Antibody Fv substitutions against a SAV-6107-like HEPN domain

The target is a SAV-6107-like HEPN domain-containing protein from Actinomycetota, and the sequence used may be just one domain of it. Its binding site is mostly helical, with an adjoining loop.

Target sequence: MTTGNAIETKVVVDAHRLLDQAIRIADDGDLVADRAERYRLYYLAALRTAGAALAVLESRRRAPRGQRNAWVRLGAQGSTAPESGVERFADFFAAHSVVRQRIETGLVHDVEQAAVARLRVGLTDFIATTESILADYEQGKASSESRTA

Starting Fv: VH: DVQLQESGPSLVKPSQTLSLTCSVTGDSLTDILRSWIRKFPGNRLEYMGFVFDEVLKFYNPSLKSRISITRDTSKNQYYLDLNSVTTEDTATYYCANRPVSYWGQGTLVTVSA VL: DIVLTQSPATLSVTPGNSVSLSCRASQSVSIALHWYQQKSHESPRLLIKYASTLESGIPSRFSGSGSGTDFTLSINSVETEDFGMYFCQQRDQFPYTFGGGTKLEIK

Numbering is sequential along each chain. All structures and binding outcomes here come from computation, not measurement.

At the start, the heavy-chain CDR-H2 lies against target F92 to R102 and A114 to A115. The light chain reaches target loop residues P64 and Q67, the helix from V72 to S79, and E87. Each round modifies the current lead and is compared with it.

1. With heavy-chain D31N and V55L and light-chain T53I, the design ranks lower. N31 hydrogen-bonds to target R118, which the aspartate only grazed, L55 extends from target A114 and A115 to E112, and I53 adds target A76 to its contact with S79. However, light-chain K49 loses its salt bridge to target E87, which may outweigh these gains. The starting design remains the lead.

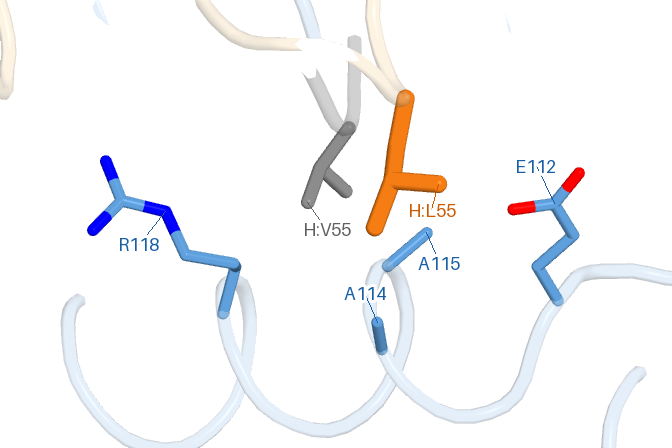
Heavy-chain V55L beside target E112, A114, A115 and R118, with the old side chain gray, the new one orange and target residues blue. Throughout, dashed lines are the polar contacts of just the one model drawn; a bond that most other predictions lack is treated as absent in the text.

2. Light-chain I31V and A32G, both in CDR-L1, make binding more likely by the model and are carried forward. Both residues recede from target V72, while V31 keeps target P64 and hydrogen-bonds to Q67 through its backbone. Light-chain S30 loses its own bond to that glutamine, but light-chain T53 and D92 gain hydrogen bonds to target S79 and N69, and light-chain S67 meets target P64. Smaller side chains may let the light chain settle closer.

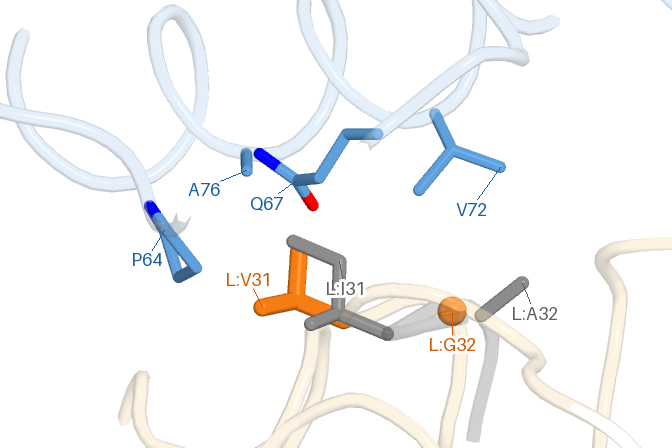
Light-chain I31V and A32G with target P64, Q67, V72 and A76.

3. Heavy-chain F58L with light-chain S30T ranks far lower, and the model cannot place the Fv with confidence. In the lead, F58 covers target V98, V99 and R102, and S30 rests against target Q67. Leucine offers no flat ring and threonine adds a branch beside the target loop, so either could be responsible.

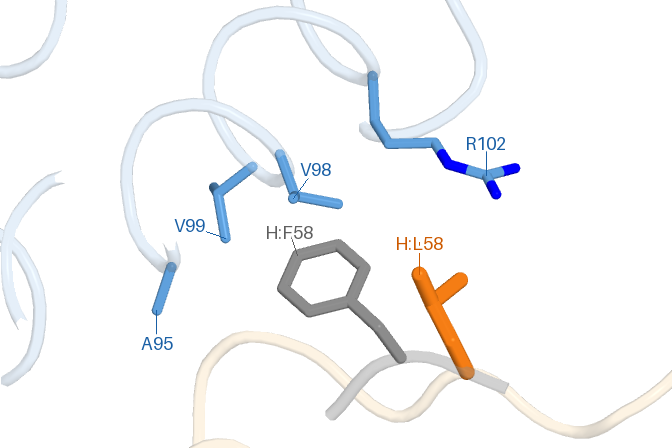
Heavy-chain F58L with target A95, V98, V99 and R102.

4. The pairing of heavy-chain F50K and light-chain Y50D is much less likely to bind, by the model, and has no reliable pose. F50 had contacted target A95, while Y50 lay along target V72, G75, A76 and S79. Both substitutions put a charge against small, uncharged residues, which probably cannot compensate for burying it.

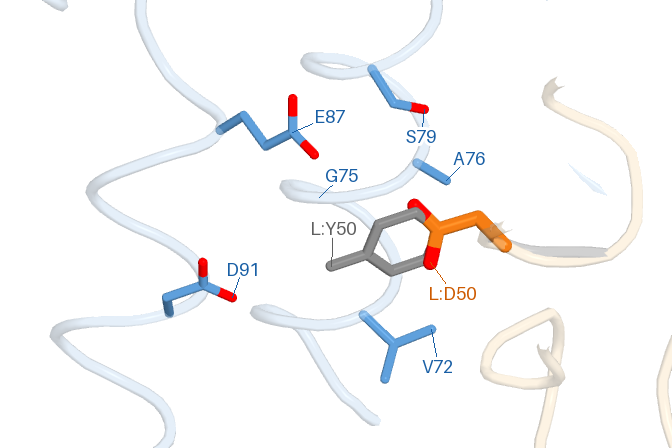
Light-chain Y50D, overlaid on the earlier pose, with target V72, G75, A76, S79, E87 and D91.

5. Heavy-chain F58M and light-chain Y50H also rank far lower, leaving the binding mode uncertain. Methionine stays hydrophobic near target V98, and histidine keeps a ring for the helix around target G75. The result suggests that at least one of these surfaces needs a broader aromatic face.

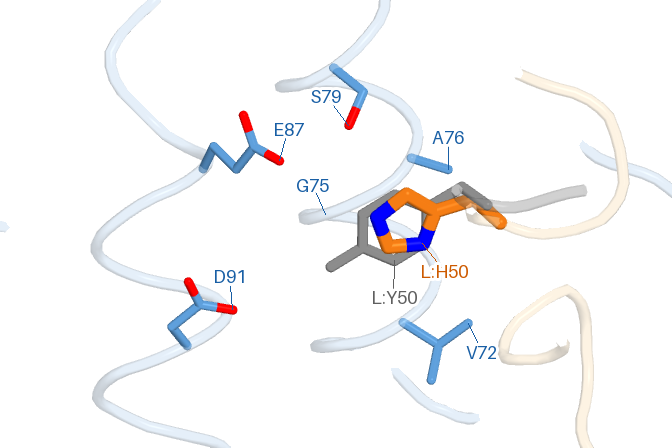
Light-chain Y50H with target V72, G75, A76, S79, E87 and D91.

6. Combining heavy-chain L33F and F50L with light-chain G32R sends the design far down the ranking, without a dependable pose. L33 had only brushed target D91 and A95, and F50 had rested on that alanine. Losing the ring at heavy-chain 50 may matter, as may inserting a long, charged arginine where glycine sat beside target V72.

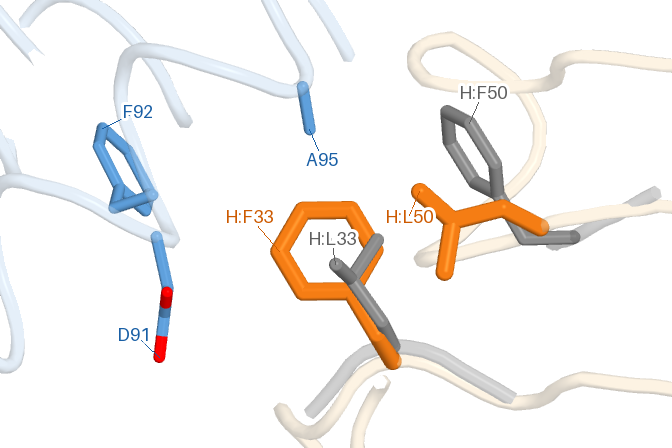
Heavy-chain L33F and F50L, overlaid on the earlier pose, with target D91, F92 and A95.

7. After heavy-chain V55K and light-chain D92N, predicted binding is far less likely and no convincing complex forms. V55 had fitted against target A114 and A115, where lysine would bring a positive charge close to target R118. D92, in CDR-L3, had hydrogen-bonded to target N69 through both backbone and side chain. Asparagine could in principle do the same, so the old contacts do not settle the cause.

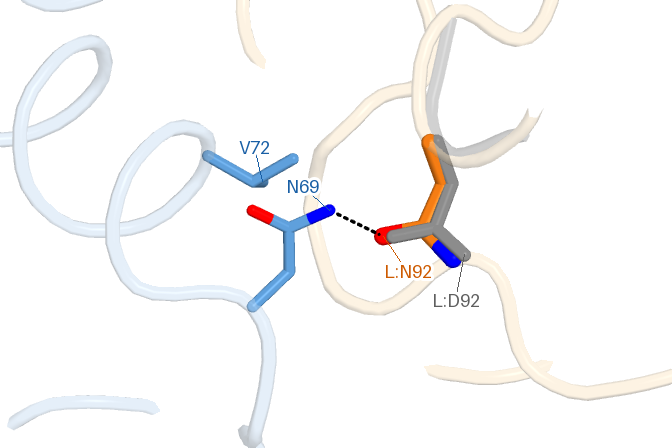
Light-chain D92N with target N69 and V72.

8. Heavy-chain F50Y and L56Y with light-chain S30Y rank far below the lead, and their placement is unresolved. The original residues met target A95, H96 and V99, and Q67, respectively. Every substitution adds bulk, if only a hydroxyl at heavy-chain 50, so crowding is a plausible explanation.

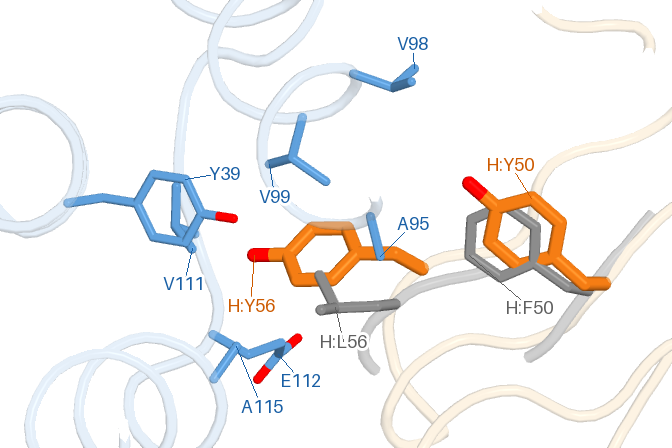
Heavy-chain L56Y and F50Y with target Y39, A95, V98, V99, V111, E112 and A115.

9. Light-chain K49R, Y50D and D92L make the design much less likely to bind, by the model, and the Fv shifts. R49 lacks the lysine's salt bridge to target E87, D50 leaves the target helix to hydrogen-bond with Q67, and L92 trades its bonds to target N69 for a faint contact with Q101. Light-chain S30 and V31 also lose packing against the target loop. New heavy-chain contacts with target R88, D91 and V98 apparently do not compensate.

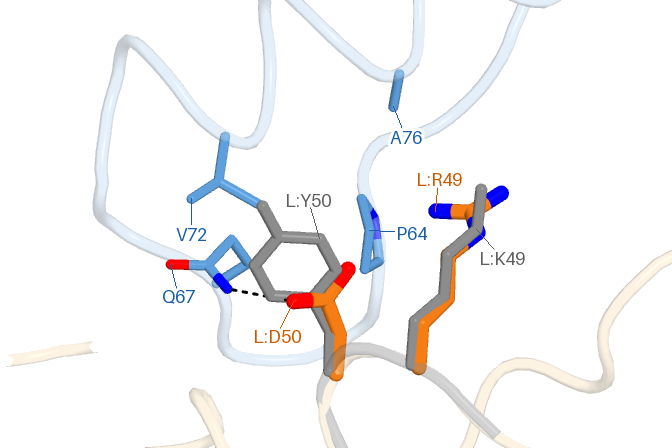
Light-chain Y50D and K49R, with the old binder overlaid on the new pose, near target P64, Q67, V72 and A76.

10. The light-chain pair G32V and R91M ranks far lower, with no trustworthy pose. Both original residues made only glancing contact with target V72, which explains little. Valine may fill space that the light chain needs for a close approach, while methionine removes a charge from CDR-L3.

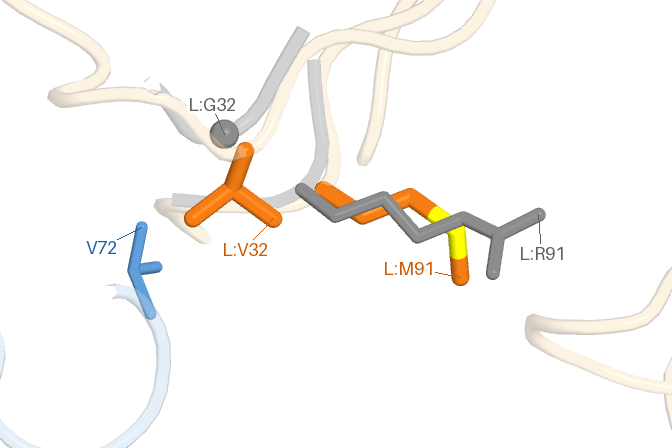
Light-chain G32V and R91M, overlaid on the earlier pose, with target V72.

11. Heavy-chain K57L with light-chain Y50V is far less likely to bind in the model, which finds no clear docking position. K57 had only skimmed target R102, whereas Y50 spanned the target helix from V72 to S79. The tyrosine is therefore the likelier loss: valine is hydrophobic but probably too short to cover that surface.

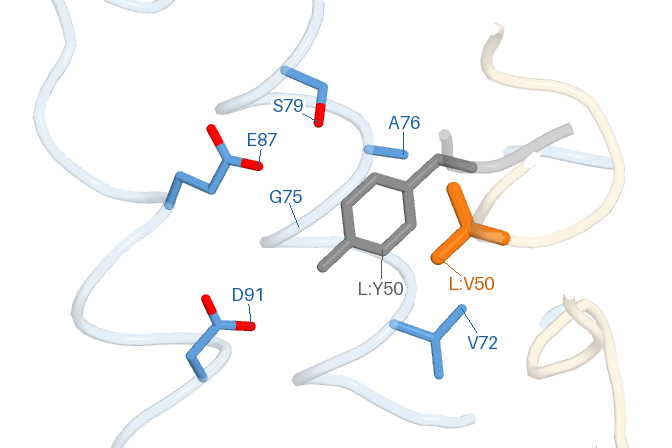
Light-chain Y50V with target V72, G75, A76, S79, E87 and D91.

12. Heavy-chain D31Q and L33W, in CDR-H1, rank higher and give a new lead. Q31 gives up the salt bridge that aspartate had formed with target R118, but W33 lies against target A94 and A95, a region leucine scarcely reached. Heavy-chain D53 gains a backbone hydrogen bond to target R118 and heavy-chain L56 reaches target A95, while light-chain T53 loses its bond to target S79. The large indole plausibly fills space above the alanines, although it is not tested alone.

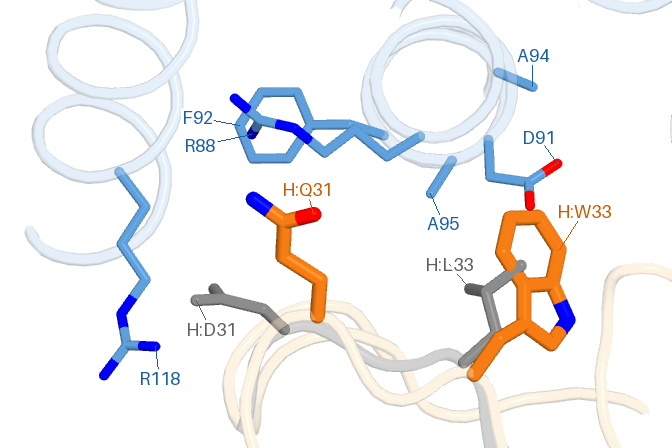
Heavy-chain L33W and D31Q with target R88, D91, F92, A94, A95 and R118.

13. With heavy-chain L56P and F58L, the ranking falls sharply. P56 exchanges target A95 and H96 for V99, while L58 keeps target V98 and R102 but loses V99. The backbone hydrogen bonds from heavy-chain D53 to target R118 and from light-chain V31 to target Q67 disappear, though heavy-chain Q31 and E54 gain contacts with target R118 and A114. Proline may distort CDR-H2, and the missing ring may loosen the fit.

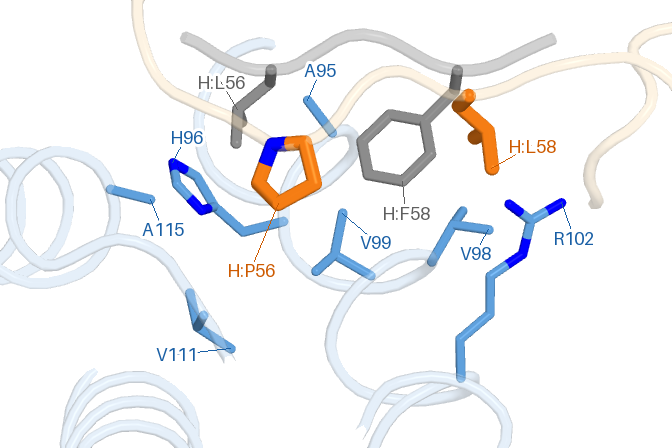
Heavy-chain F58L and L56P with target A95, H96, V98, V99, R102, V111 and A115.

14. By the model, heavy-chain L56I and light-chain S30D raise the likelihood of binding, and both are kept. I56 retains target A95 and H96 and adds V99. D30 preserves the serine's contact with target Q67 and its hydrogen bond to the R68 backbone, and adds one to the N69 backbone, although light-chain V31 no longer packs against that glutamine. A carboxylate is well suited to accepting bonds from a loop's backbone amides. Either substitution could account for the gain.

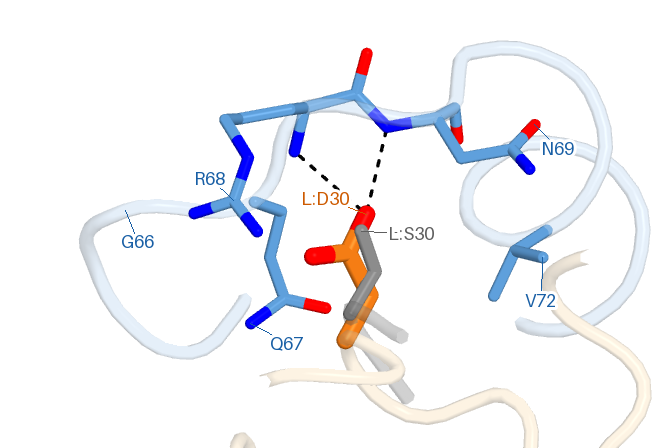
Light-chain S30D with target G66, Q67, R68, N69 and V72.

15. Light-chain Y50N, R91Y and D92R rank far lower and yield no credible pose. Together they remove the ring on the target helix around G75, a salt bridge that R91 makes with target D91 in the current lead, and the carboxylate bonded to target N69. Any of these losses might be enough.

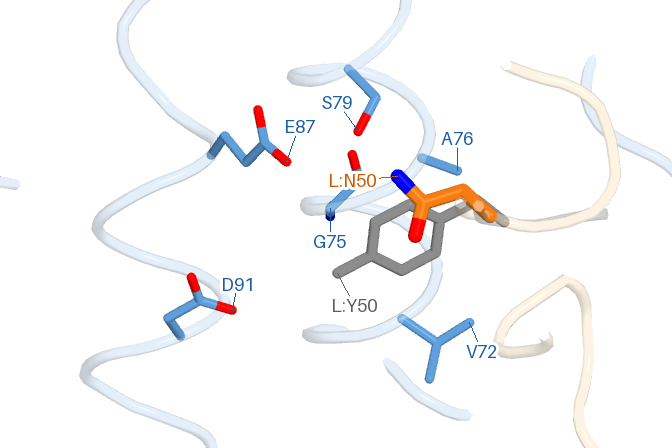
Light-chain Y50N, overlaid on the earlier pose, with target V72, G75, A76, S79, E87 and D91.

16. Heavy-chain Q31D, R34W and F58Y rank higher, and this design becomes the lead. Q31 had grazed target F92, but neither the restored D31 nor either residue at heavy-chain 34 makes a lasting target contact. Y58 sits on target V98 as phenylalanine did. Heavy-chain W33 now packs against target D91, losing a hydrogen bond to its backbone and the contact with A94, and heavy-chain I56 leaves target A95. These contacts do not explain the improvement.

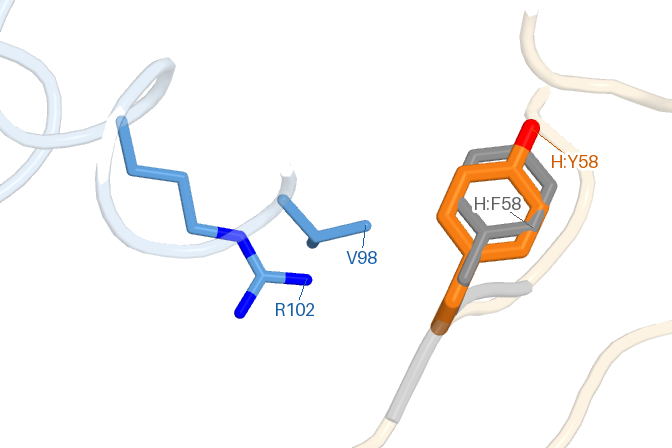
Heavy-chain F58Y with target V98 and R102.

17. Heavy-chain F50H with D53N is much less likely to bind, by the model, and cannot be positioned reliably. F50 had covered target A95 and V98, a nonpolar patch probably ill suited to histidine. D53 had held target R118 through packing, a backbone hydrogen bond and a salt bridge, the last of which neutral asparagine cannot form.

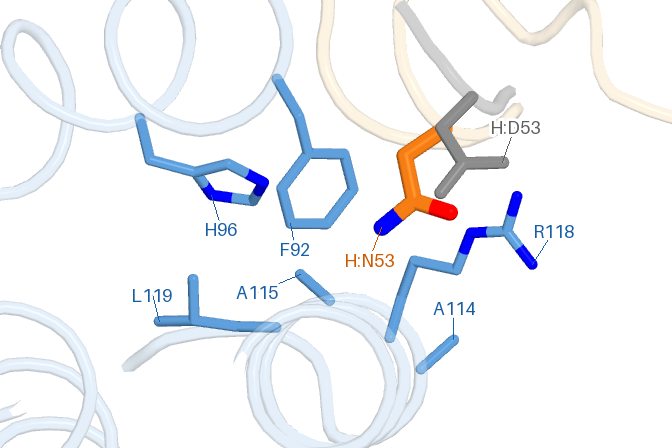
Heavy-chain D53N with target F92, H96, A114, A115, R118 and L119.

The best design is the one from round 16, which ranks far higher than the start and has a confidently predicted interface. It carries heavy-chain L33W, R34W, L56I and F58Y, and light-chain S30D, I31V and A32G.

Final Fv: VH: DVQLQESGPSLVKPSQTLSLTCSVTGDSLTDIWWSWIRKFPGNRLEYMGFVFDEVIKYYNPSLKSRISITRDTSKNQYYLDLNSVTTEDTATYYCANRPVSYWGQGTLVTVSA VL: DIVLTQSPATLSVTPGNSVSLSCRASQSVDVGLHWYQQKSHESPRLLIKYASTLESGIPSRFSGSGSGTDFTLSINSVETEDFGMYFCQQRDQFPYTFGGGTKLEIK

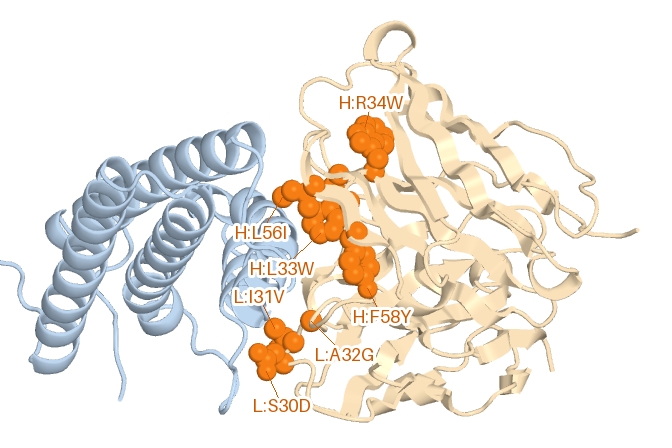
The whole final complex, with the target pale blue, the binder pale orange and side chains that differ from the start as orange spheres.

Because substitutions always came in groups, preferences at single positions are inferences. On the target surface from D91 to V99, the predictions favor aromatic and branched hydrophobic side chains: heavy-chain W33, F50, F52 and I56, with tyrosine or phenylalanine at heavy-chain 58. Beside them, compact heavy-chain V55 meets target A115, and acidic heavy-chain D53 pairs with target R118.

In the light chain, they favor Y50 across target V72 to S79, K49 opposite target E87, and T53 as a hydrogen-bond partner for target S79. The target loop from P64 to N69 appears to suit aspartates at light-chain 30 and 92, with small V31 and G32 allowing a close approach.

The predictions argue against replacing the ring at position 50 of either chain, non-aromatic residues at heavy-chain 58, proline or tyrosine at heavy-chain 56, and added bulk at heavy-chain 55 or light-chain 32. They also disfavor removing the charges at heavy-chain 53 and light-chain 91 and 92.